Substitutions in a minibinder against prophage pi2 protein 02

The target is prophage pi2 protein 02.

Target sequence: MDKFDKMSQKNPDLAPYIEQLKKAGVSDTFGTKKEVKQLPQVMRENEIISFATSGFVDGDTVLIVITNFRLFFLNNGMIFGKKFTEFPLDKITDLTYSQKLLLANVSFSSGFSRVEVKNINKKDVPILVDKIKLSILKNKSVTADINDTSIADELKKFKELLDLGAITQEEFEIQKSKLLK

Starting binder sequence: QVYNIAELLREYLKDWEENSTMSLSEFRDELAKEFAILFQFEKDGYAEFFEENGTLYIRFEDFDEDDEDDDDQ

Structure prediction before any mutation:
Amino acid sequence: MDKFDKMSQKNPDLAPYIEQLKKAGVSDTFGTKKEVKQLPQVMRENEIISFATSGFVDGDTVLIVITNFRLFFLNNGMIFGKKFTEFPLDKITDLTYSQKLLLANVSFSSGFSRVEVKNINKKDVPILVDKIKLSILKNKSVTADINDTSIADELKKFKELLDLGAITQEEFEIQKSKLLK
Amino acid sequence: QVYNIAELLREYLKDWEENSTMSLSEFRDELAKEFAILFQFEKDGYAEFFEENGTLYIRFEDFDEDDEDDDDQ
């Protein structure tokens, strides 16, 4: 029985998020098991984990989580007296990364600040970056629909995103259902 | 996750030779810095170097073994 299965058995509220982590192919959460256990306390309704991995921010181990709503960092104890660090998708720009022997760094701009996450397992970094980019694209398309786009135009945009591989078939069906209600 | 160190080094050296503008001196310094970080990971229990049949590996370890049995302290 793997570590995720044990965590799910001990904490039923965590089980849906553990399933999402496993489905996303998450394998390395070294040093952030306590942060994984905090997911039920910070995840929003209808928020879905696209990927997660471990890294370091200012010398502290963090769990890095990208969802359909945001990118956020969990540090042990952040919920009980420290700032919860989150970055709305529309505030993330200039996303870059570098890889070395086994470790990699990711950085991005958020407003006027530069954010760097260090010492991520390098195999996770291209996946993390791709998922962040896909989440940003999906969020931009949803936001544009609120203004003055017809339902037909919105479906066409989502179908184009599906065809380009920017969203999954499941995500396309969710948006289609929202438009037809 | 387990990695063969010799294979990582071979891949990293190949990338340096084909794609990098670093001097040899800069490459050595970067390699030394990354190994220093990996040694610190092992000291902190985030990773473990080990040898099997003459081959050096590294695996990332889970520090949370104590959490499964302990209250939050």

Every structure and binding outcome here comes from computational prediction, and none is measured.

Trial 1. What is the verdict on F35D, in the second helix of the starting binder?

Result: Unfavourable, with weaker binding predicted. The binder's F35 rests against L101 in a target loop. With aspartate there, the complex cannot be modelled reliably, so the new contacts are unknown. A small, charged side chain is presumably a poor partner for a leucine. The starting design stays.

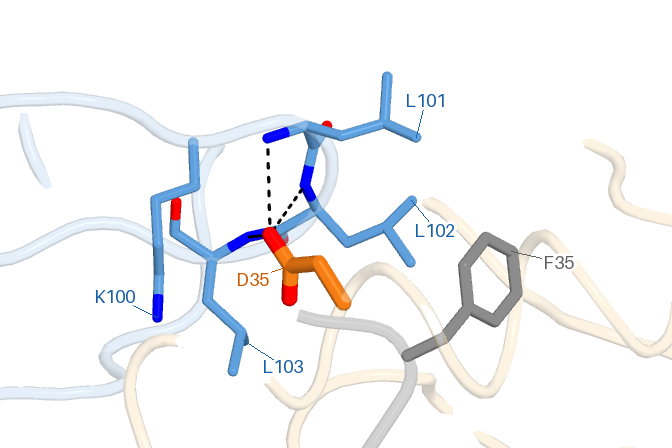
F35D is shown with the old side chain in gray, the new one in orange and target residues K100, L101, L102 and L103 in blue. Each close-up shows one of several predicted models, with close polar atoms joined by dashes; only those that persist from model to model count as bonds in the text.

Trial 2. Is Y46Q, in a binder loop, worth making?

Result: Probably not; binding is predicted to fall. Y46 lies against the target's F30, G31 and F56, a largely aromatic patch. The glutamine variant has no dependable placement on the target, but a reasonable inference is that a flexible amide cannot replace the broad face of the ring. Y46 is kept.

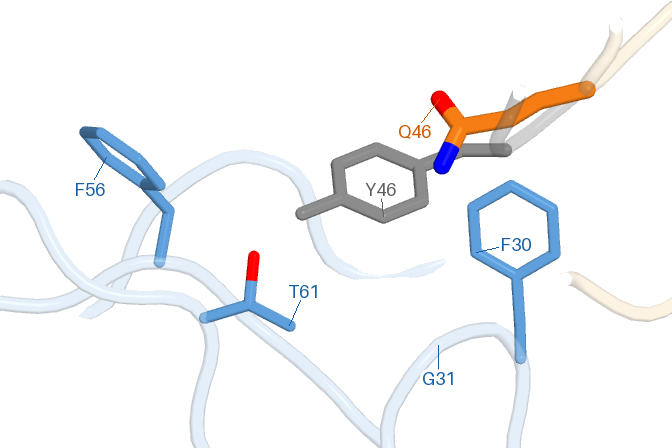
Y46Q is shown with target residues F30, G31, F56 and T61.

Trial 3. With L8S, in the binder's first helix, is binding tightened or loosened?

Result: Tightened, by the look of the prediction. L8 packs against the target's L101 and L102, which the smaller serine only grazes. Elsewhere, the binder's Q1 gains contact with target N121 and a hydrogen bond to target D124, and its Y3 bonds to the backbone of target K123. Binder I37 loses contact with target L103, and binder F60 with target F30. Removing bulk may let the first strand settle closer to the target. L8S is carried forward.

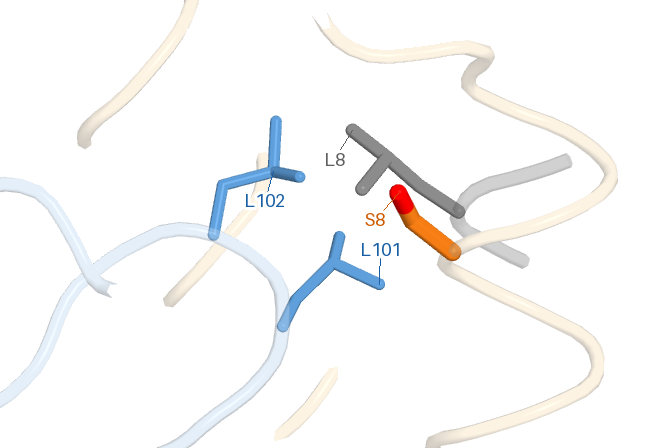
L8S is shown with target residues L101 and L102.

Trial 4. Should L38Y, in the binder's second helix, be considered a gain-of-binding variant?

Result: No, it is predicted to lose binding relative to the L8S design. L38 sits against the target's L102 and L103. Tyrosine keeps both contacts, reaches target L101 and forms a hydrogen bond to the backbone of target L102. These additions do not explain the loss, though the large ring may fit awkwardly against the loop. L38 stays.

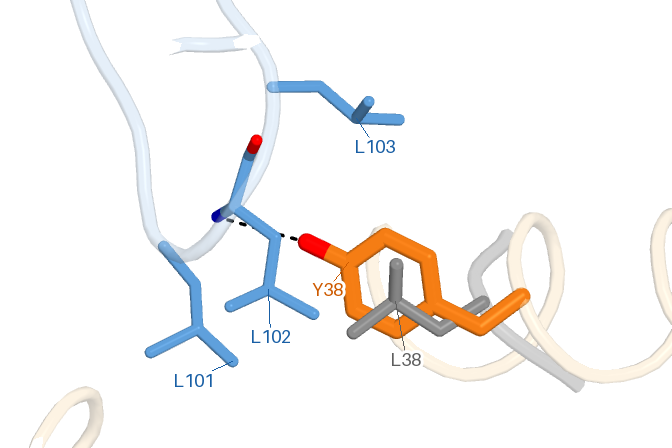
L38Y is shown with target residues L101, L102 and L103.

Trial 5. Is there any binding penalty from D72Q, in the binder's acidic tail?

Result: None is predicted, and no bonus either. D72 forms a salt bridge with the target's K10, whereas glutamine makes no lasting contact. That charge pair seems to be worth little, as is common where water competes for both partners. The substitution is not kept.

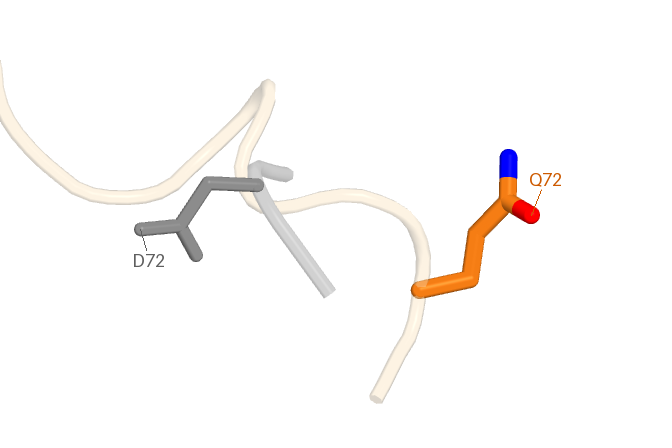
D72Q is shown with the old binder laid onto the new pose and no target residue close enough to draw.

Trial 6. Would you expect F60L, in the binder's third strand, to improve, impair or maintain binding?

Result: It likely maintains binding, according to the prediction. F60 contacts the target's L102 and L103, while leucine touches target N121 instead. The binder's S8 and L31 gain packing against target L101. Its E34 gains a hydrogen bond to the backbone of target L102, and its E30 loses a salt bridge with target K100. A smaller hydrophobic residue appears tolerable, perhaps because other contacts compensate. The best design so far still carries L8S alone.

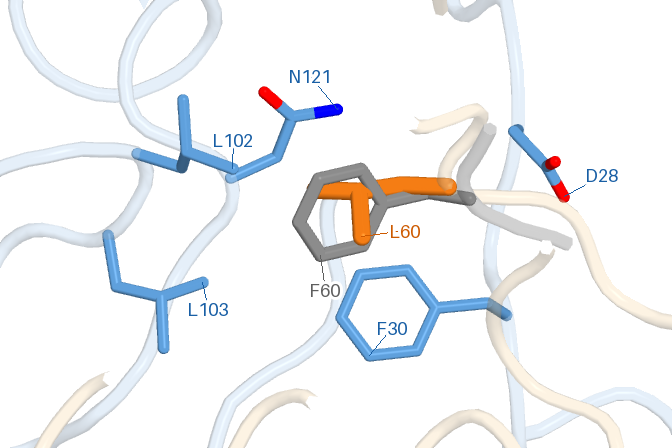
F60L is shown with target residues D28, F30, L102, L103 and N121.

Trial 7. What is the verdict on L9Y, in the binder's first helix?

Result: Favourable: predicted binding improves. L9 packs against the target's L101, and tyrosine hardly reaches it, so the benefit is probably indirect. The binder's L31 now meets target L101, and its E34 gains hydrogen bonds to the backbone of target L102 and L103. A carboxylate is well suited to a loop's exposed backbone amides, which may outweigh the loss of the salt bridge between binder E30 and target K100. The best design so far becomes L8S/L9Y.

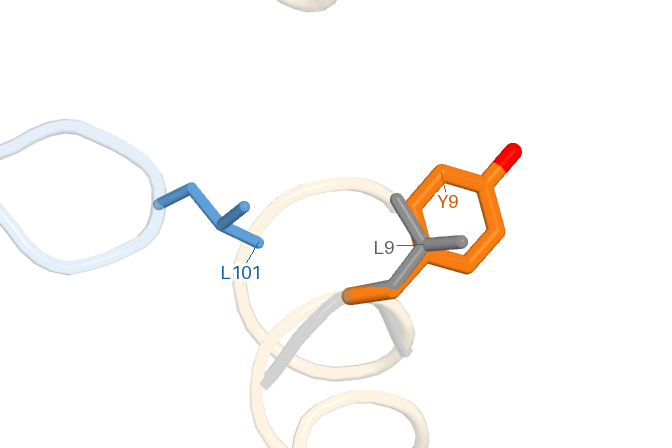
L9Y is shown with target residue L101.

Trial 8. Consider Y12Q, further along the same binder helix. Is it worth it?

Result: Probably not; a drop in binding is expected. Both side chains contact the target's K100 and L101, but glutamine probably covers the lysine's hydrocarbon stem and the leucine less well than a ring does. The binder also loses a backbone hydrogen bond from F63 to target K3 and a salt bridge from D69 to target K33, so the cause may not be purely local. Y12 is retained.

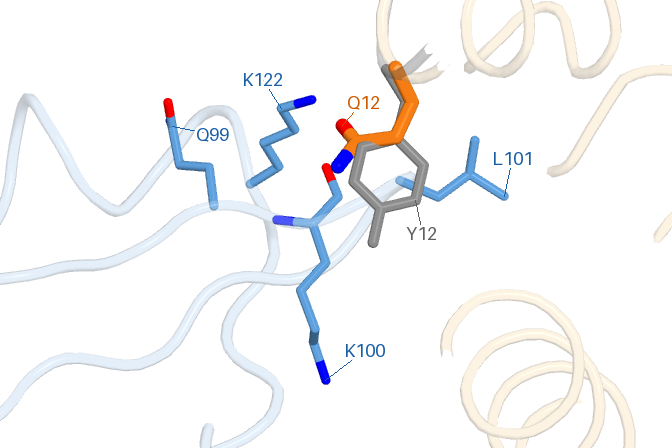
Y12Q is shown with target residues Q99, K100, L101 and K122.

Trial 9. Does F60N tighten or loosen the binder's hold on the target?

Result: It loosens it greatly in the prediction. In the best design so far, F60 extends from the third strand to the target's F30 and L103. Asparagine gives up both for a hydrogen bond to target D28. The binder's Q1 and F63 also lose contacts, although its E11 gains a salt bridge with target K122. Since leucine is tolerated at position 60 in trial 6, the likely problem is the loss of hydrophobic surface. F60 stays.

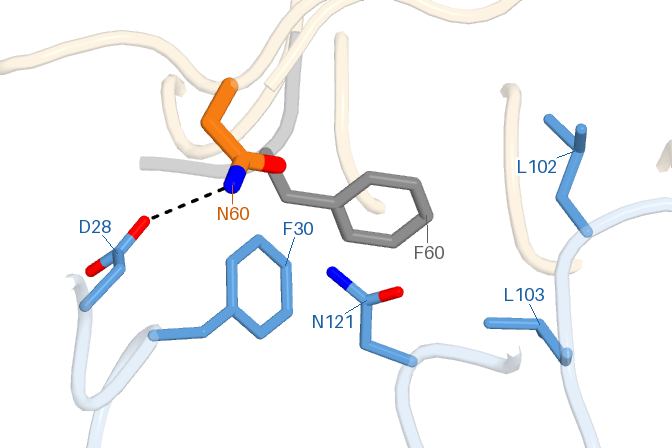
F60N is shown with target residues D28, F30, L102, L103 and N121.

Trial 10. Does L38I, in the binder's second helix, count as a gain-of-binding variant?

Result: No, its predicted effect is neutral. Leucine touches the target's L102 and L103, and isoleucine only L102. The binder's I5 picks up contact with target L102, while its F63 loses contact with target K3 and M7. A branched aliphatic side chain of the same size seems to fit where tyrosine does less well. L8S/L9Y remains the best design so far.

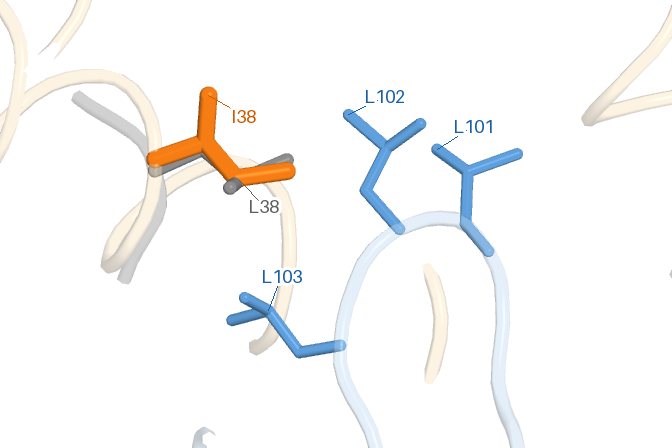
L38I is shown with target residues L101, L102 and L103.

Trial 11. Does the binder loop substitution Y46R carry a binding penalty?

Result: Yes, a penalty is predicted. Y46 here covers the target's F30 and G31, and arginine keeps only F30. Among other losses, the binder's F41 comes away from target F56. Taken with Y46Q, this suggests that the patch prefers an aromatic ring to a flexible polar side chain, charged or not. Y46 is kept.

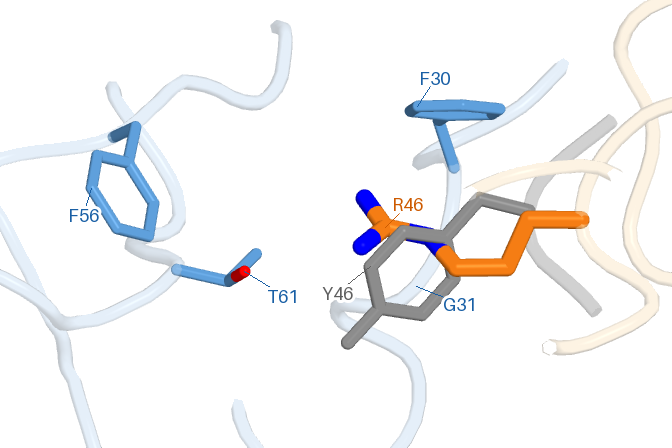
Y46R is shown with target residues F30, G31, F56 and T61.

Trial 12. Is F60R, in the binder's third strand, likely to improve, impair or maintain binding?

Result: It likely impairs binding, and the computed loss is large. Arginine still touches the target's F30 and forms a salt bridge with its D28, but no longer contacts its L103. The binder's Q1 and Y3 both lose packing against target N121, and Q1 loses its hydrogen bond to target D124. As with asparagine, a polar link to target D28 appears a poor trade for nonpolar packing. The substitution is dropped.

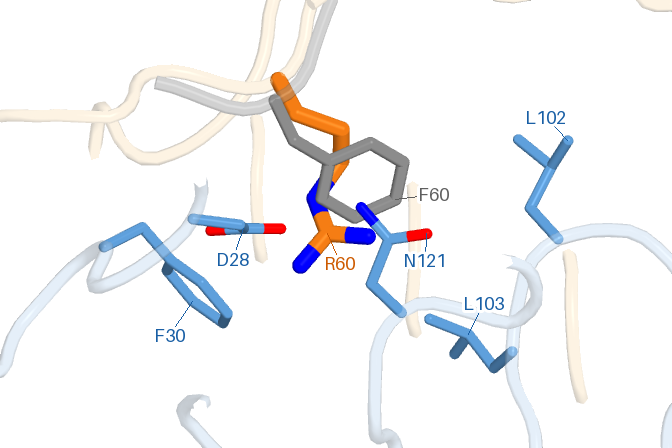
F60R is shown with target residues D28, F30, L102, L103 and N121.

Trial 13. What is the verdict on I37W, in the binder's second helix?

Result: Unfavourable, with much weaker predicted binding. Tryptophan touches the same target residues as isoleucine, L103 and N119. One turn along the helix, however, the binder's F41 loses its packing against target F56 and L103, and further off its Q1 loses packing against target N121. The bulky indole may prop the helix away from the surface. I37 stays.

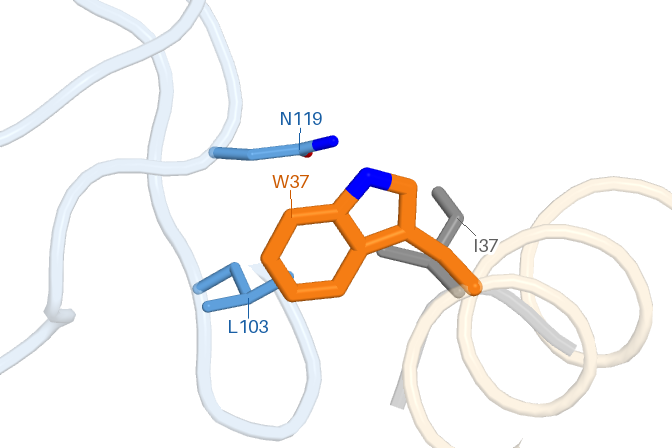
I37W is shown with target residues L103 and N119.

Trial 14. Would D66Y, in the binder's third helix, be worthwhile?

Result: Not for binding; no real change is expected. Neither side chain holds a consistent contact with the target. The binder's F63 loses a backbone hydrogen bond to target K3 and packing against target M7, and its D69 loses a salt bridge with target K33. These contacts apparently contribute little. The best design so far is unchanged.

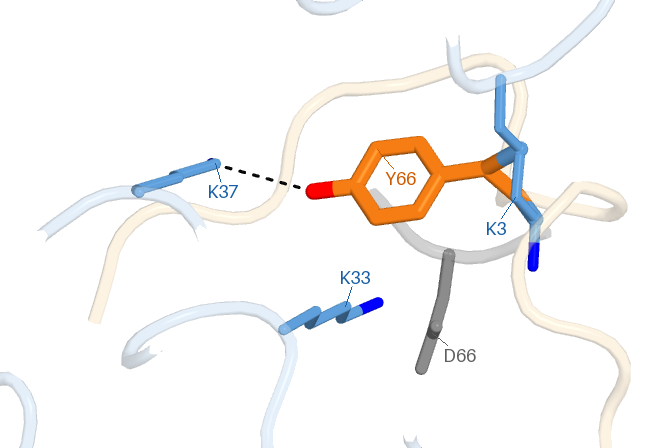
D66Y is shown with target residues K3, K33 and K37, the old binder laid onto the new pose.

Trial 15. With I58F, in the binder's third strand, is binding tighter or looser?

Result: Much tighter, going by the prediction. Both side chains pack against the target's L102. Elsewhere, the binder's Q1 exchanges packing against target N121 for a hydrogen bond to target S27. So small a change in contacts does not account for the size of the gain, but the larger ring may fill the space around target L102 more completely. The best design so far becomes L8S/L9Y/I58F.

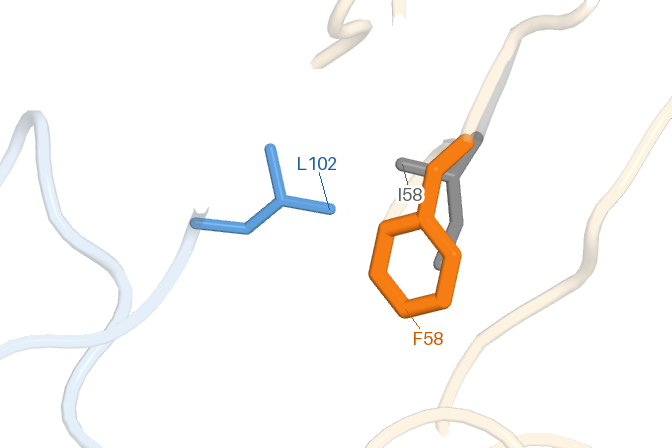
I58F is shown with target residue L102.

Trial 16. With F58 now in the binder, should L38I be considered a gain-of-binding variant?

Result: No, modelled binding is about the same. This time isoleucine keeps both of leucine's contacts, with the target's L102 and L103. The two isomers look interchangeable with either residue at position 58, probably because their size and hydrophobicity match. L38 is retained.

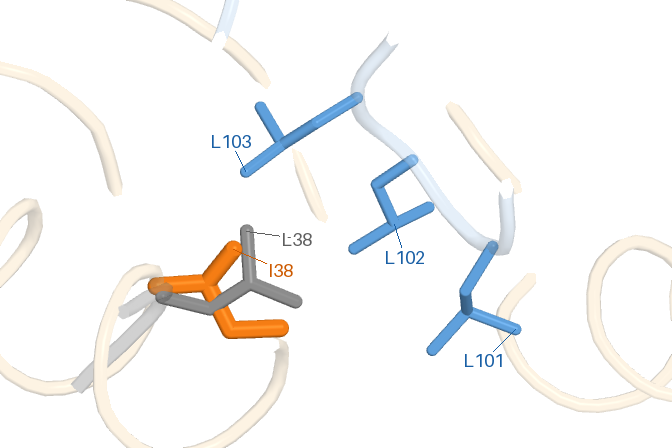
L38I is shown beside target residues L101, L102 and L103.

Trial 17. Is there any binding penalty from F60Y in the binder?

Result: Yes, the prediction shows a penalty. F60 now contacts the target's F30, L103 and N121. Tyrosine keeps F30 and N121 but swaps L103 for target D28, perhaps because its hydroxyl draws the ring toward polar surroundings. Leucine also gives up target L103, without a penalty in its own background, so added polarity is the better candidate for what the asparagine, arginine and tyrosine losses share. F60 stays.

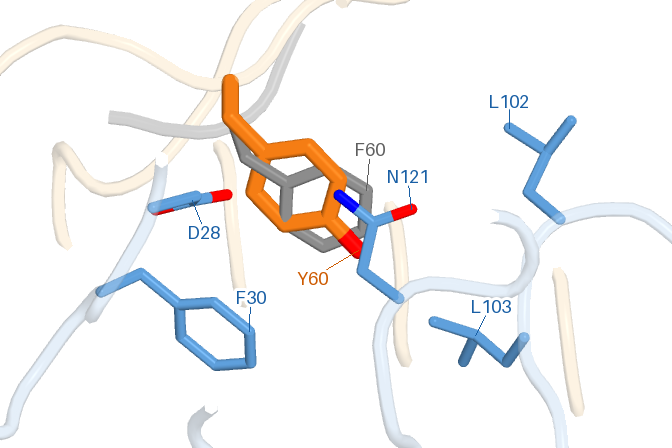
F60Y is shown with target residues D28, F30, L102, L103 and N121.

The best design overall is L8S/L9Y/I58F. It is predicted to bind far better than the starting design, and its interface is modelled with confidence.

Final binder sequence: QVYNIAESYREYLKDWEENSTMSLSEFRDELAKEFAILFQFEKDGYAEFFEENGTLYFRFEDFDEDDEDDDDQ

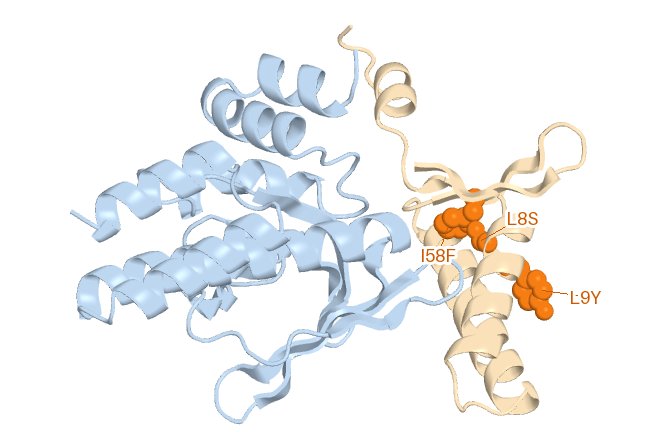
The whole final complex is shown with the target in pale blue, the binder in pale orange and the side chains changed by L8S/L9Y/I58F as orange spheres.

The predictions favour a binder that surrounds the target's L101, L102 and L103 with well-fitted hydrophobic side chains. On the binder, that means phenylalanine at 58 against target L102, the rings of Y12 and F35 against target L101, leucine or isoleucine at 38, and a moderately sized residue such as isoleucine at 37. Binder E34 hydrogen-bonds to the backbone of all three leucines in the final model, although no substitution tests it. At binder positions 8 and 9, serine and tyrosine are preferred to leucine, apparently through contacts that form elsewhere.

Around the target's F30 and F56, the predictions favour tyrosine at binder position 46, alongside the untested F41, and a nonpolar residue at 60, where phenylalanine is kept and leucine is tolerated in the one background tried. They disfavour a charge at 35, flexible polar replacements for the rings at 12 and 46, oversized rings at 37 and 38, and polar groups at 60, even ones that pair with target D28. Positions 66 and 72, near the binder's acidic end, make little difference to predicted binding in the substitutions tried.